The target is a nuclear transport factor 2 family protein from Alphaproteobacteria.

Target sequence: MDYEEKHKLARAFLSVLANPDEATAGAVTSPDMVWSFPGSSRISGEAHGLEQIMKRARTIAEFGVKVEIQHATFDLAGRVSMILHNTAFRNGRNLDERVSAVFTLRGDKIVRLDTYLSDVAMAETFFS

Starting nanobody, numbered sequentially along the chain: QVQLQESGGGSVQAGGSLTLSCAASGYILILFYMGWFRQAPGKENEGVAAIQPFLDSTTYADSVKGRFTISRDNAKDTVYLRMNSLKPEDTAIYYCASTNSVRFNWDEFKYWGQGTQVTVSS

Backbone model:
């Protein structure tokens, strides 16, 4: 899978966070996909499979998170890392963070997403 | 950082054709939605055409569907708007624009060129 195809899969998944669409998520994720998110907030921990992934994605969208891609980086295997700038305002609180979203791909499907945040504590407060 | 420069505007008779070009620099072109907007005299700015990151999938305003084609050449870092069957109501300043948002929304374009005038005479 070349860099363009890796970008395509990662971006398709990220668009679900802005506008949840189960058909899109199902098309790009494997049945055994795991999404790891740090901290102890409502959206933290491991989400396994489409149902749990969509529950998390819907929560992120309901909190009004705007997702912007700033960079993409790659390994020589099945990974792409997307550097994001995420912002939101809800209940008098601001989210303003940089996110490293590391996608592991197998064939034309996402099998794992590992998420790293610039400020885990701030995100825990925002998503509490 | 993202810099956009339009070219190819000018005057043409109704029924004619023009192709606008937008040279992009500063970011990898395939990571952004790229689009064309226009502002006619006395009217609000409106989205005309947009092209999806990575894919050549496109969106058009109803008023230009079937007449205008957006495309890109990633090797040249250039986006094009081919305008056929031009009408006097297509007269406007045309702007190239982009956004690094992960979803398409006409209201979220944030990088803009200076504009190029297109005039269609009857």
């Amino acid at each position: 899978m070349d860099y363009e195809e890796k970008h395509k899969l990662a971006r398709a998944f990220l668009s679900v966070l802005a506008n949840p669409d189960e058909a899109t998520a199902g098309a790009v994720t494997s049945p055994d996909m795991v999404w790891s998110f740090p901290g102890s907030s409502r959206i933290s921990g491991e989400a396994h499979g489409l149902e749990q992934i969509m529950k998390r994605a819907r929560t992120i969208a309901e909190f009004g998170v705007k997702v912007e891609i700033q960079h993409a980086t790659f390994d020589l295997a099945g990974r792409v890392s997307m550097i994001l700038h995420n912002t939101a305002f809800r209940n008098g609180r601001n989210l303003d963070e940089r996110v490293s979203a590391v996608f592991t791909l197998r064939g034309d499907k996402i099998v794992r997403l590992d998420t790293y945040l610039s400020d885990v504590a701030m995100a825990e407060t925002f998503f509490s | 950082q993202v810099q956009l420069q339009e070219s190819g505007g000018g005057s043409v008779q109704a029924g004619g054709s023009l192709t606008l070009s937008c040279a992009a620099s500063g970011y990898i072109l395939i990571l952004f939605y790229m689009g064309w907007f226009r502002q006619a005299p006395g009217k609000e700015n409106e989205g005309v055409a947009a092209i999806q990151p990575f894919l050549d999938s496109t969106t058009y305003a109803d008023s230009v569907k079937g007449r205008f084609t957006i495309s890109r050449d990633n090797a040249k870092d250039t986006v094009y708007l081919r305008m056929n069957s031009l009408k006097p109501e297509d007269t406007a300043i045309y702007y190239c624009a982009s956004t690094n948002s992960v979803r398409f929304n006409w209201d979220e374009f944030k990088y803009w060129g200076q504009g190029t005038q297109v005039t269609v005479s009857s």

None of these binders has been made or tested, so every structure and binding effect here is a prediction.

Consider N100F, in the binder's CDR3. Does it raise, lower or preserve binding? Prediction: it lowers it. N100 rests against target E68 and hydrogen-bonds to the backbone of I69, on a target strand, through both its own backbone and its side chain. With phenylalanine, no reliable binding pose emerges. The ring cannot make that side-chain bond and may be too bulky, so the starting design remains the baseline.

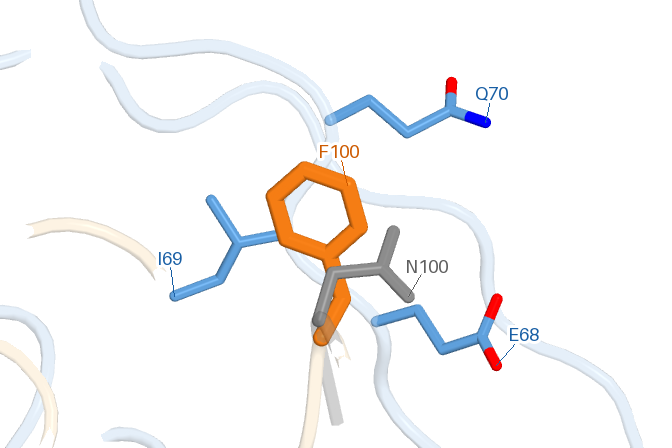
N100F laid onto the earlier pose near target E68, I69 and Q70, with the old side chain gray, the new one orange and target residues blue. Here and below, any dashes link polar atoms that lie close in one sampled model; the text goes by what most predictions agree on, which may be fewer bonds.

Is the N100R variant worse at binding than the baseline? Prediction: yes, worse. Arginine can donate hydrogen bonds and might pair with target E68, yet the model cannot place this binder with confidence. Its length probably suits the close approach to the strand poorly.

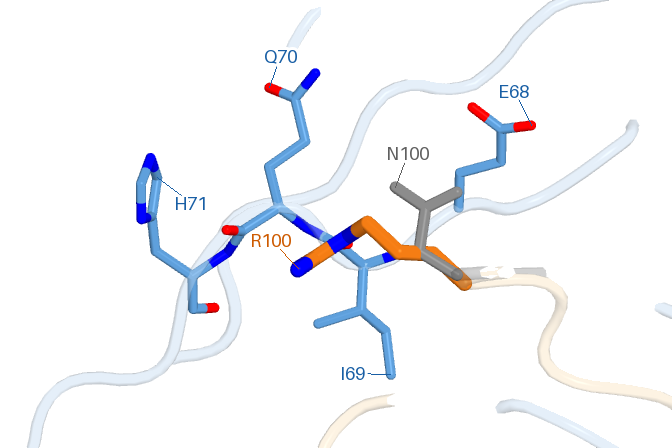
N100R on the earlier pose, beside target E68 through H71.

Does N100H reduce binding? Prediction: yes, it reduces it. Histidine is polar and nearer to asparagine in size, but the pose is again uncertain. Even a small ring seems hard to fit against target I69.

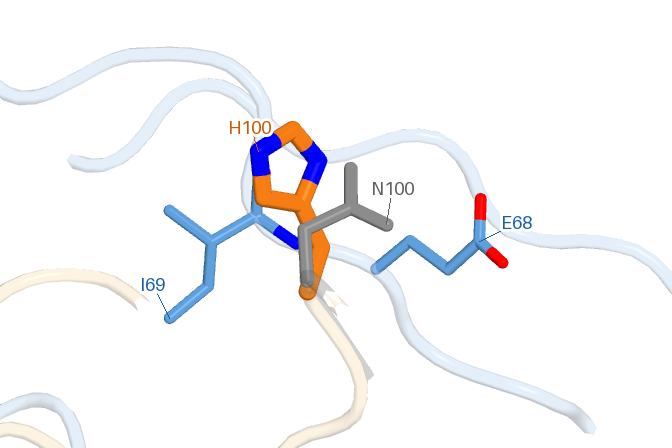
N100H on the earlier pose, with target E68 and I69.

Which direction does binding move with V102Y? Prediction: downward. Binder V102, in CDR3, nestles between L14 and S15 on a target helix and V67 and I69 on the strand, and shares a backbone hydrogen bond with V67. Tyrosine gives no dependable pose, plausibly because it overfills this largely hydrophobic site.

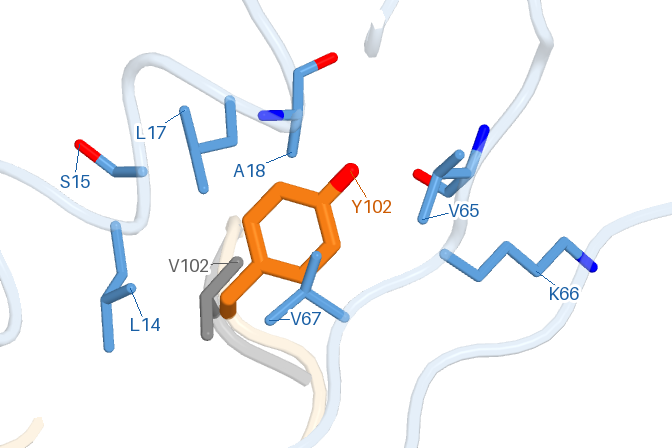
V102Y on the earlier pose, among target L14, S15, A18 and V67.

Choose one label for V102W: beneficial, detrimental or neutral. Prediction: detrimental. Tryptophan offers more hydrophobic surface than valine, but the model finds no convincing way to dock it. Extra surface is probably useless without room between the target's helix and strand.

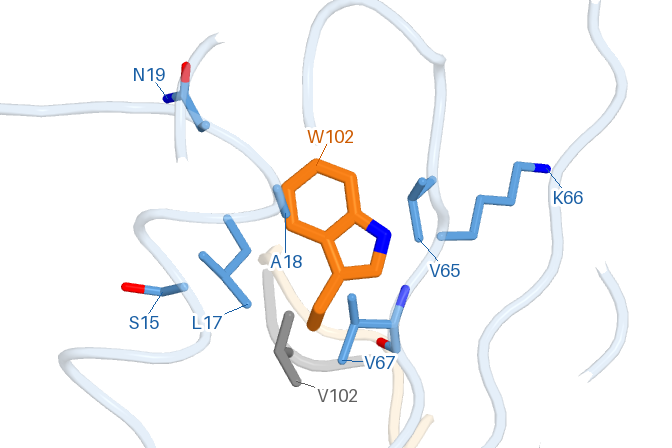
V102W on the earlier pose, near target S15, A18 and V67.

Sort Y33F into one of three bins: stronger binder, weaker binder or no change. Prediction: no change. In CDR1, either ring only grazes target R11, so the hydroxyl appears dispensable. Binder L31 loses its packing against target H7 at no evident cost. The swap is not kept.

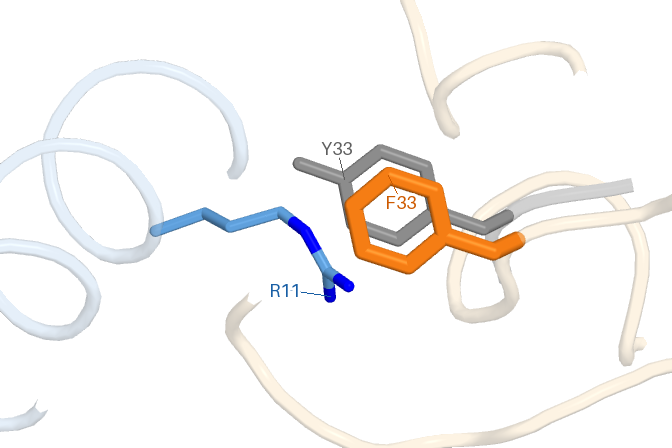
Y33F beside target R11.

Consider S101G. Does it raise, lower or preserve binding? Prediction: it lowers it. Binder S101 hydrogen-bonds to target R11 through its backbone, which glycine also has, yet the pose becomes unreliable. That contact does not explain the loss, but glycine's flexibility may loosen the CDR3 stretch that holds N100 and V102 against the strand.

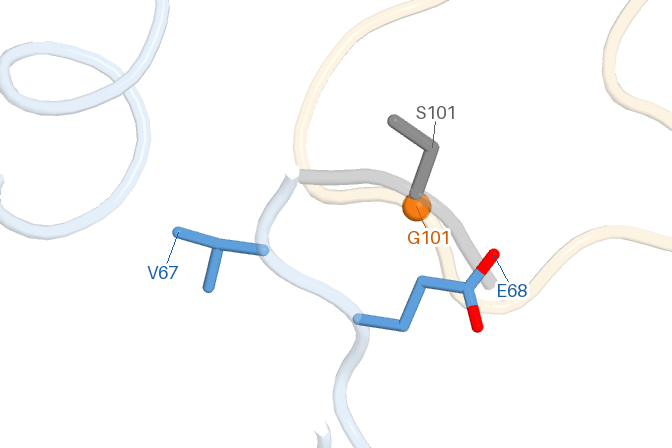
S101G with target V67 and E68.

Is the N100Y variant worse at binding than the baseline? Prediction: yes, worse. No trustworthy pose replaces asparagine's hydrogen bonds to target I69. Tyrosine joins phenylalanine, arginine and histidine in suggesting that larger side chains do not fit here, whatever their polarity.

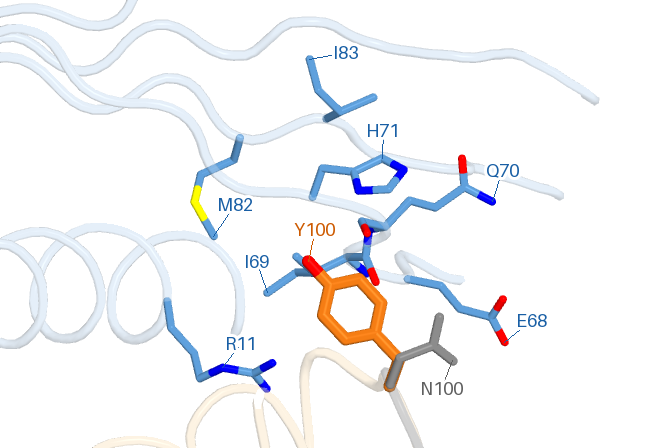
N100Y on the earlier pose, near target R11 and E68 through H71.

Does V102T reduce binding? Prediction: yes, it reduces it. Threonine has nearly valine's shape, with a hydroxyl in place of a methyl, and still the binder has no settled pose. Burying that hydroxyl among target L14, V67 and I69 is probably costly. The site seems to require both compactness and hydrophobicity.

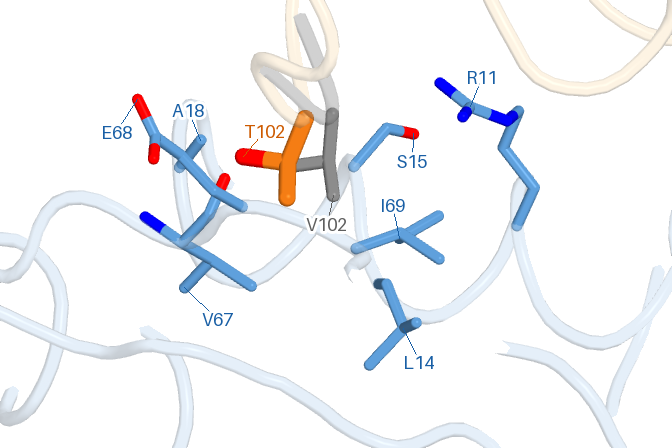
V102T on the earlier pose, among target L14, S15, V67 and I69.

Which direction does binding move with L29Y? Prediction: upward, by a large margin. L29, in CDR1, has no consistent contact with the target, whereas tyrosine packs against H7 on the helix. The binder also shifts: its I30 gains target I69 and Q70, and its F32 gains R11, while its L31 and F54 leave H7. An aromatic ring is a good partner for histidine, though the gain may owe as much to the reseating of CDR1. L29Y enters the baseline.

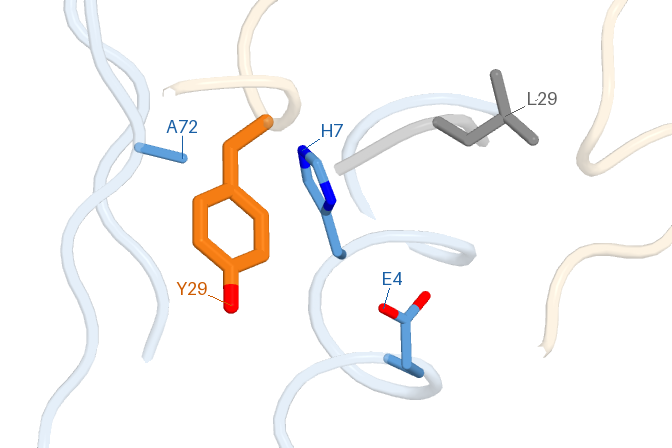
L29Y with target E4, H7 and A72, the old binder laid onto the new pose.

Choose one label for R103N: beneficial, detrimental or neutral. Prediction: beneficial. In the baseline, this CDR3 arginine only brushes target A18 and K66. Asparagine packs against K66 and hydrogen-bonds to the backbone of V67. Tying CDR3 further to the strand, and removing a positive charge near a lysine, could both help. There are apparent costs: binder E108 comes close to the like-charged target E68, and binder F32 and L55 lose target I69 and A12, respectively. The baseline now carries L29Y/R103N.

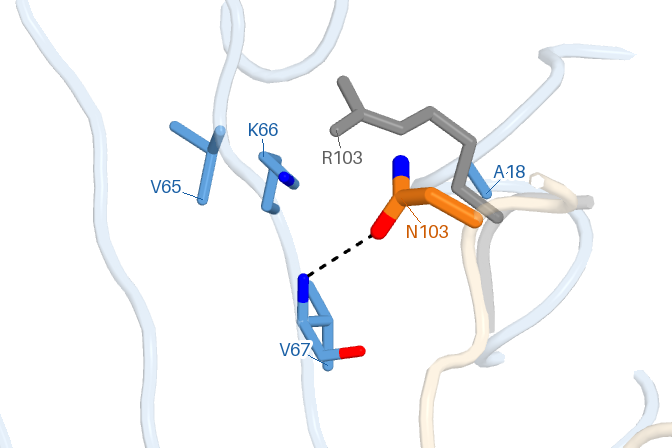
R103N beside target A18, V65, K66 and V67.

Sort Q52E into one of three bins: stronger binder, weaker binder or no change. Prediction: a much weaker binder. Glutamine and glutamate at this CDR2 position both make only glancing contact with target S15, which cannot explain so large a drop. Elsewhere, binder Y29 loses target Y3 and F74, and binder I30 loses Q70. The new charge may be unsettling CDR1 indirectly. The swap is discarded.

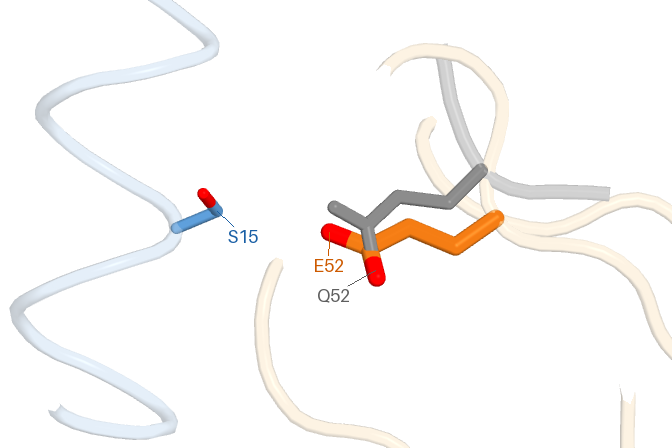
Q52E near target S15.

Consider F54A. Does it raise, lower or preserve binding? Prediction: it roughly preserves it. F54, in CDR2, lies against target K8, A12 and V28, while alanine touches R11 in a shifted pose. Binder Y27 and Y29 lose hydrogen bonds to target A72 and H7, respectively, and Y29 leaves Y3. In return, binder I28 reaches target H71, and binder I30 reaches E4 and H7. This repacking may compensate for the missing ring. The baseline keeps F54.

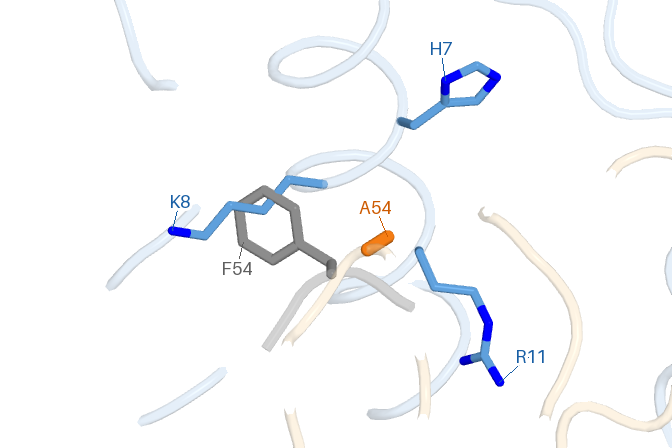
F54A with target H7, K8 and R11, the old binder laid onto the new pose.

Is the F32A variant worse at binding than the baseline? Prediction: no, they are comparable. The CDR1 ring packs against target R11 and S15, whereas alanine bonds to R11 through its backbone and binder L31 loses its own bond there. Binder Q52 now hydrogen-bonds to R11 and S15, and binder F54 meets target H7. Polar contacts seem able to stand in for the ring, but the swap is not adopted.

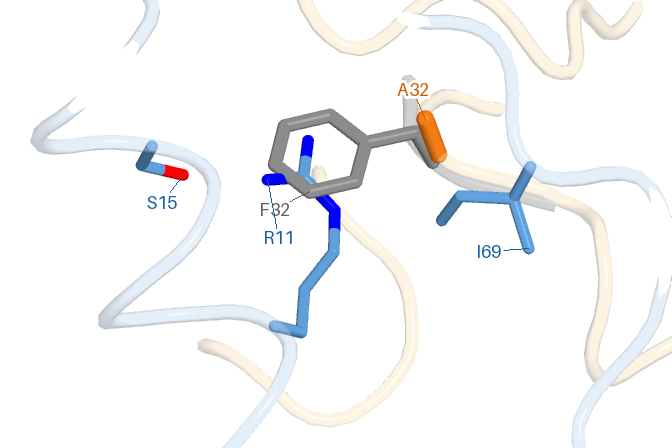
F32A with target R11, S15 and I69.

Does N100S reduce binding? Prediction: no, binding holds. Serine keeps the backbone pairing with target I69 and packs against it, trading asparagine's side-chain bond to that backbone for one to target E68. Binder I30 gains target H71, and binder E108 is no longer close to E68. In this baseline, at least, a small polar residue seems sufficient, without asparagine's particular bond. With no clear gain, N100 stays.

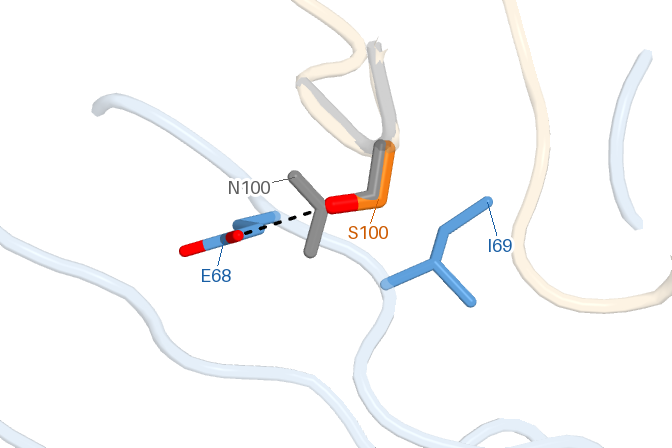
N100S beside target E68 and I69.

Which direction does binding move with I30G? Prediction: downward. Binder I30 packs against I69 and Q70 on the target strand, while glycine only skims R11 and I69. Binder Y29 also loses target Y3 and F74. A new backbone bond from Y29 to R11, and packing of binder F32 on I69, do not make up the difference. Isoleucine probably both covers the strand and steadies CDR1, and it is retained.

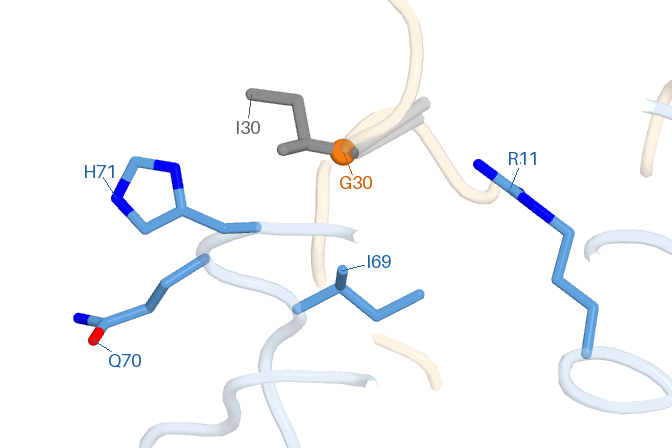
I30G with target R11, I69, Q70 and H71.

Choose one label for P53E: beneficial, detrimental or neutral. Prediction: neutral. This CDR2 proline packs against target R11. Glutamate could in principle form a salt bridge there, but it hardly reaches the arginine. Binder F32 gains target I69 while binder Y29 loses Y3, and the baseline is unchanged. An opposite charge nearby does not guarantee an ion pair.

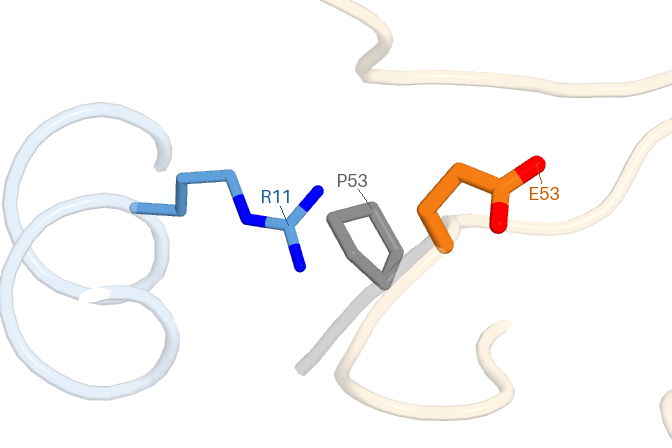
P53E beside target R11.

Sort L31A into one of three bins: stronger binder, weaker binder or no change. Prediction: a weaker binder. Both residues bond to target R11 through the backbone, so direct contacts do not account for the drop. Binder Y29 loses its backbone bond to target H7, although binder F32, F54 and L55 gain packing on target I69, E4 and A12, respectively. Leucine may support the shape of CDR1, and the baseline keeps it.

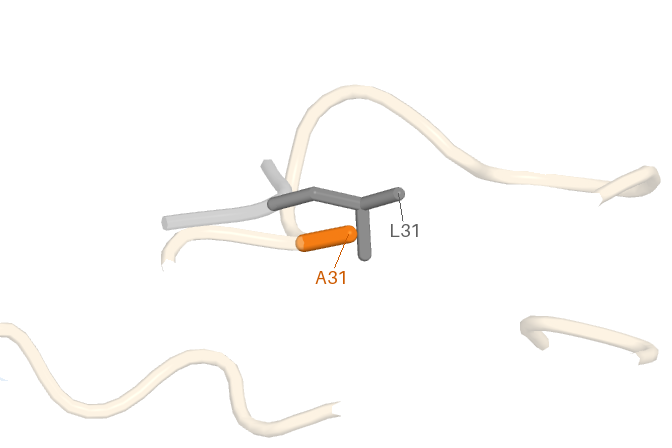
L31A, with no target residue close enough to be drawn.

The best design overall is L29Y/R103N, predicted to bind far better than the start, with a confidently modelled interface.

Final sequence: QVQLQESGGGSVQAGGSLTLSCAASGYIYILFYMGWFRQAPGKENEGVAAIQPFLDSTTYADSVKGRFTISRDNAKDTVYLRMNSLKPEDTAIYYCASTNSVNFNWDEFKYWGQGTQVTVSS

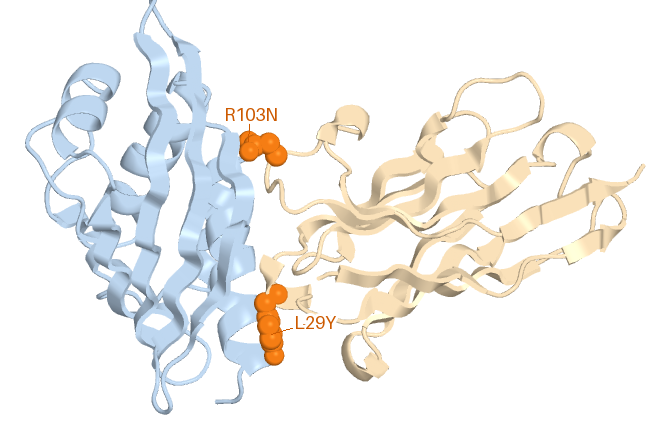
The final complex, with the target pale blue, the binder pale orange and the side chains changed by L29Y/R103N as orange spheres.

What does this target want from a binder? The predictions favor a CDR3 that hydrogen-bonds along the strand backbone at target V67 and I69. That calls for a small polar residue, asparagine or serine, at binder position 100, serine over glycine at 101, a compact hydrophobic valine at 102, and asparagine over arginine at 103. Binder E108 and K110 add modelled salt bridges to target K66 and E68, respectively, though neither is varied here.

In CDR1, the predictions favor tyrosine at 29 against target Y3, H7 and F74, isoleucine at 30 against I69 and Q70, and leucine at 31, probably as support for the loop. Binder positions 32, 33, 53 and 54 each tolerate the one swap tried. The changes predicted to be worth avoiding are larger side chains at 100 or 102, a hydroxyl at 102, glycine at 30 or 101, alanine at 31 and, especially, glutamate at 52.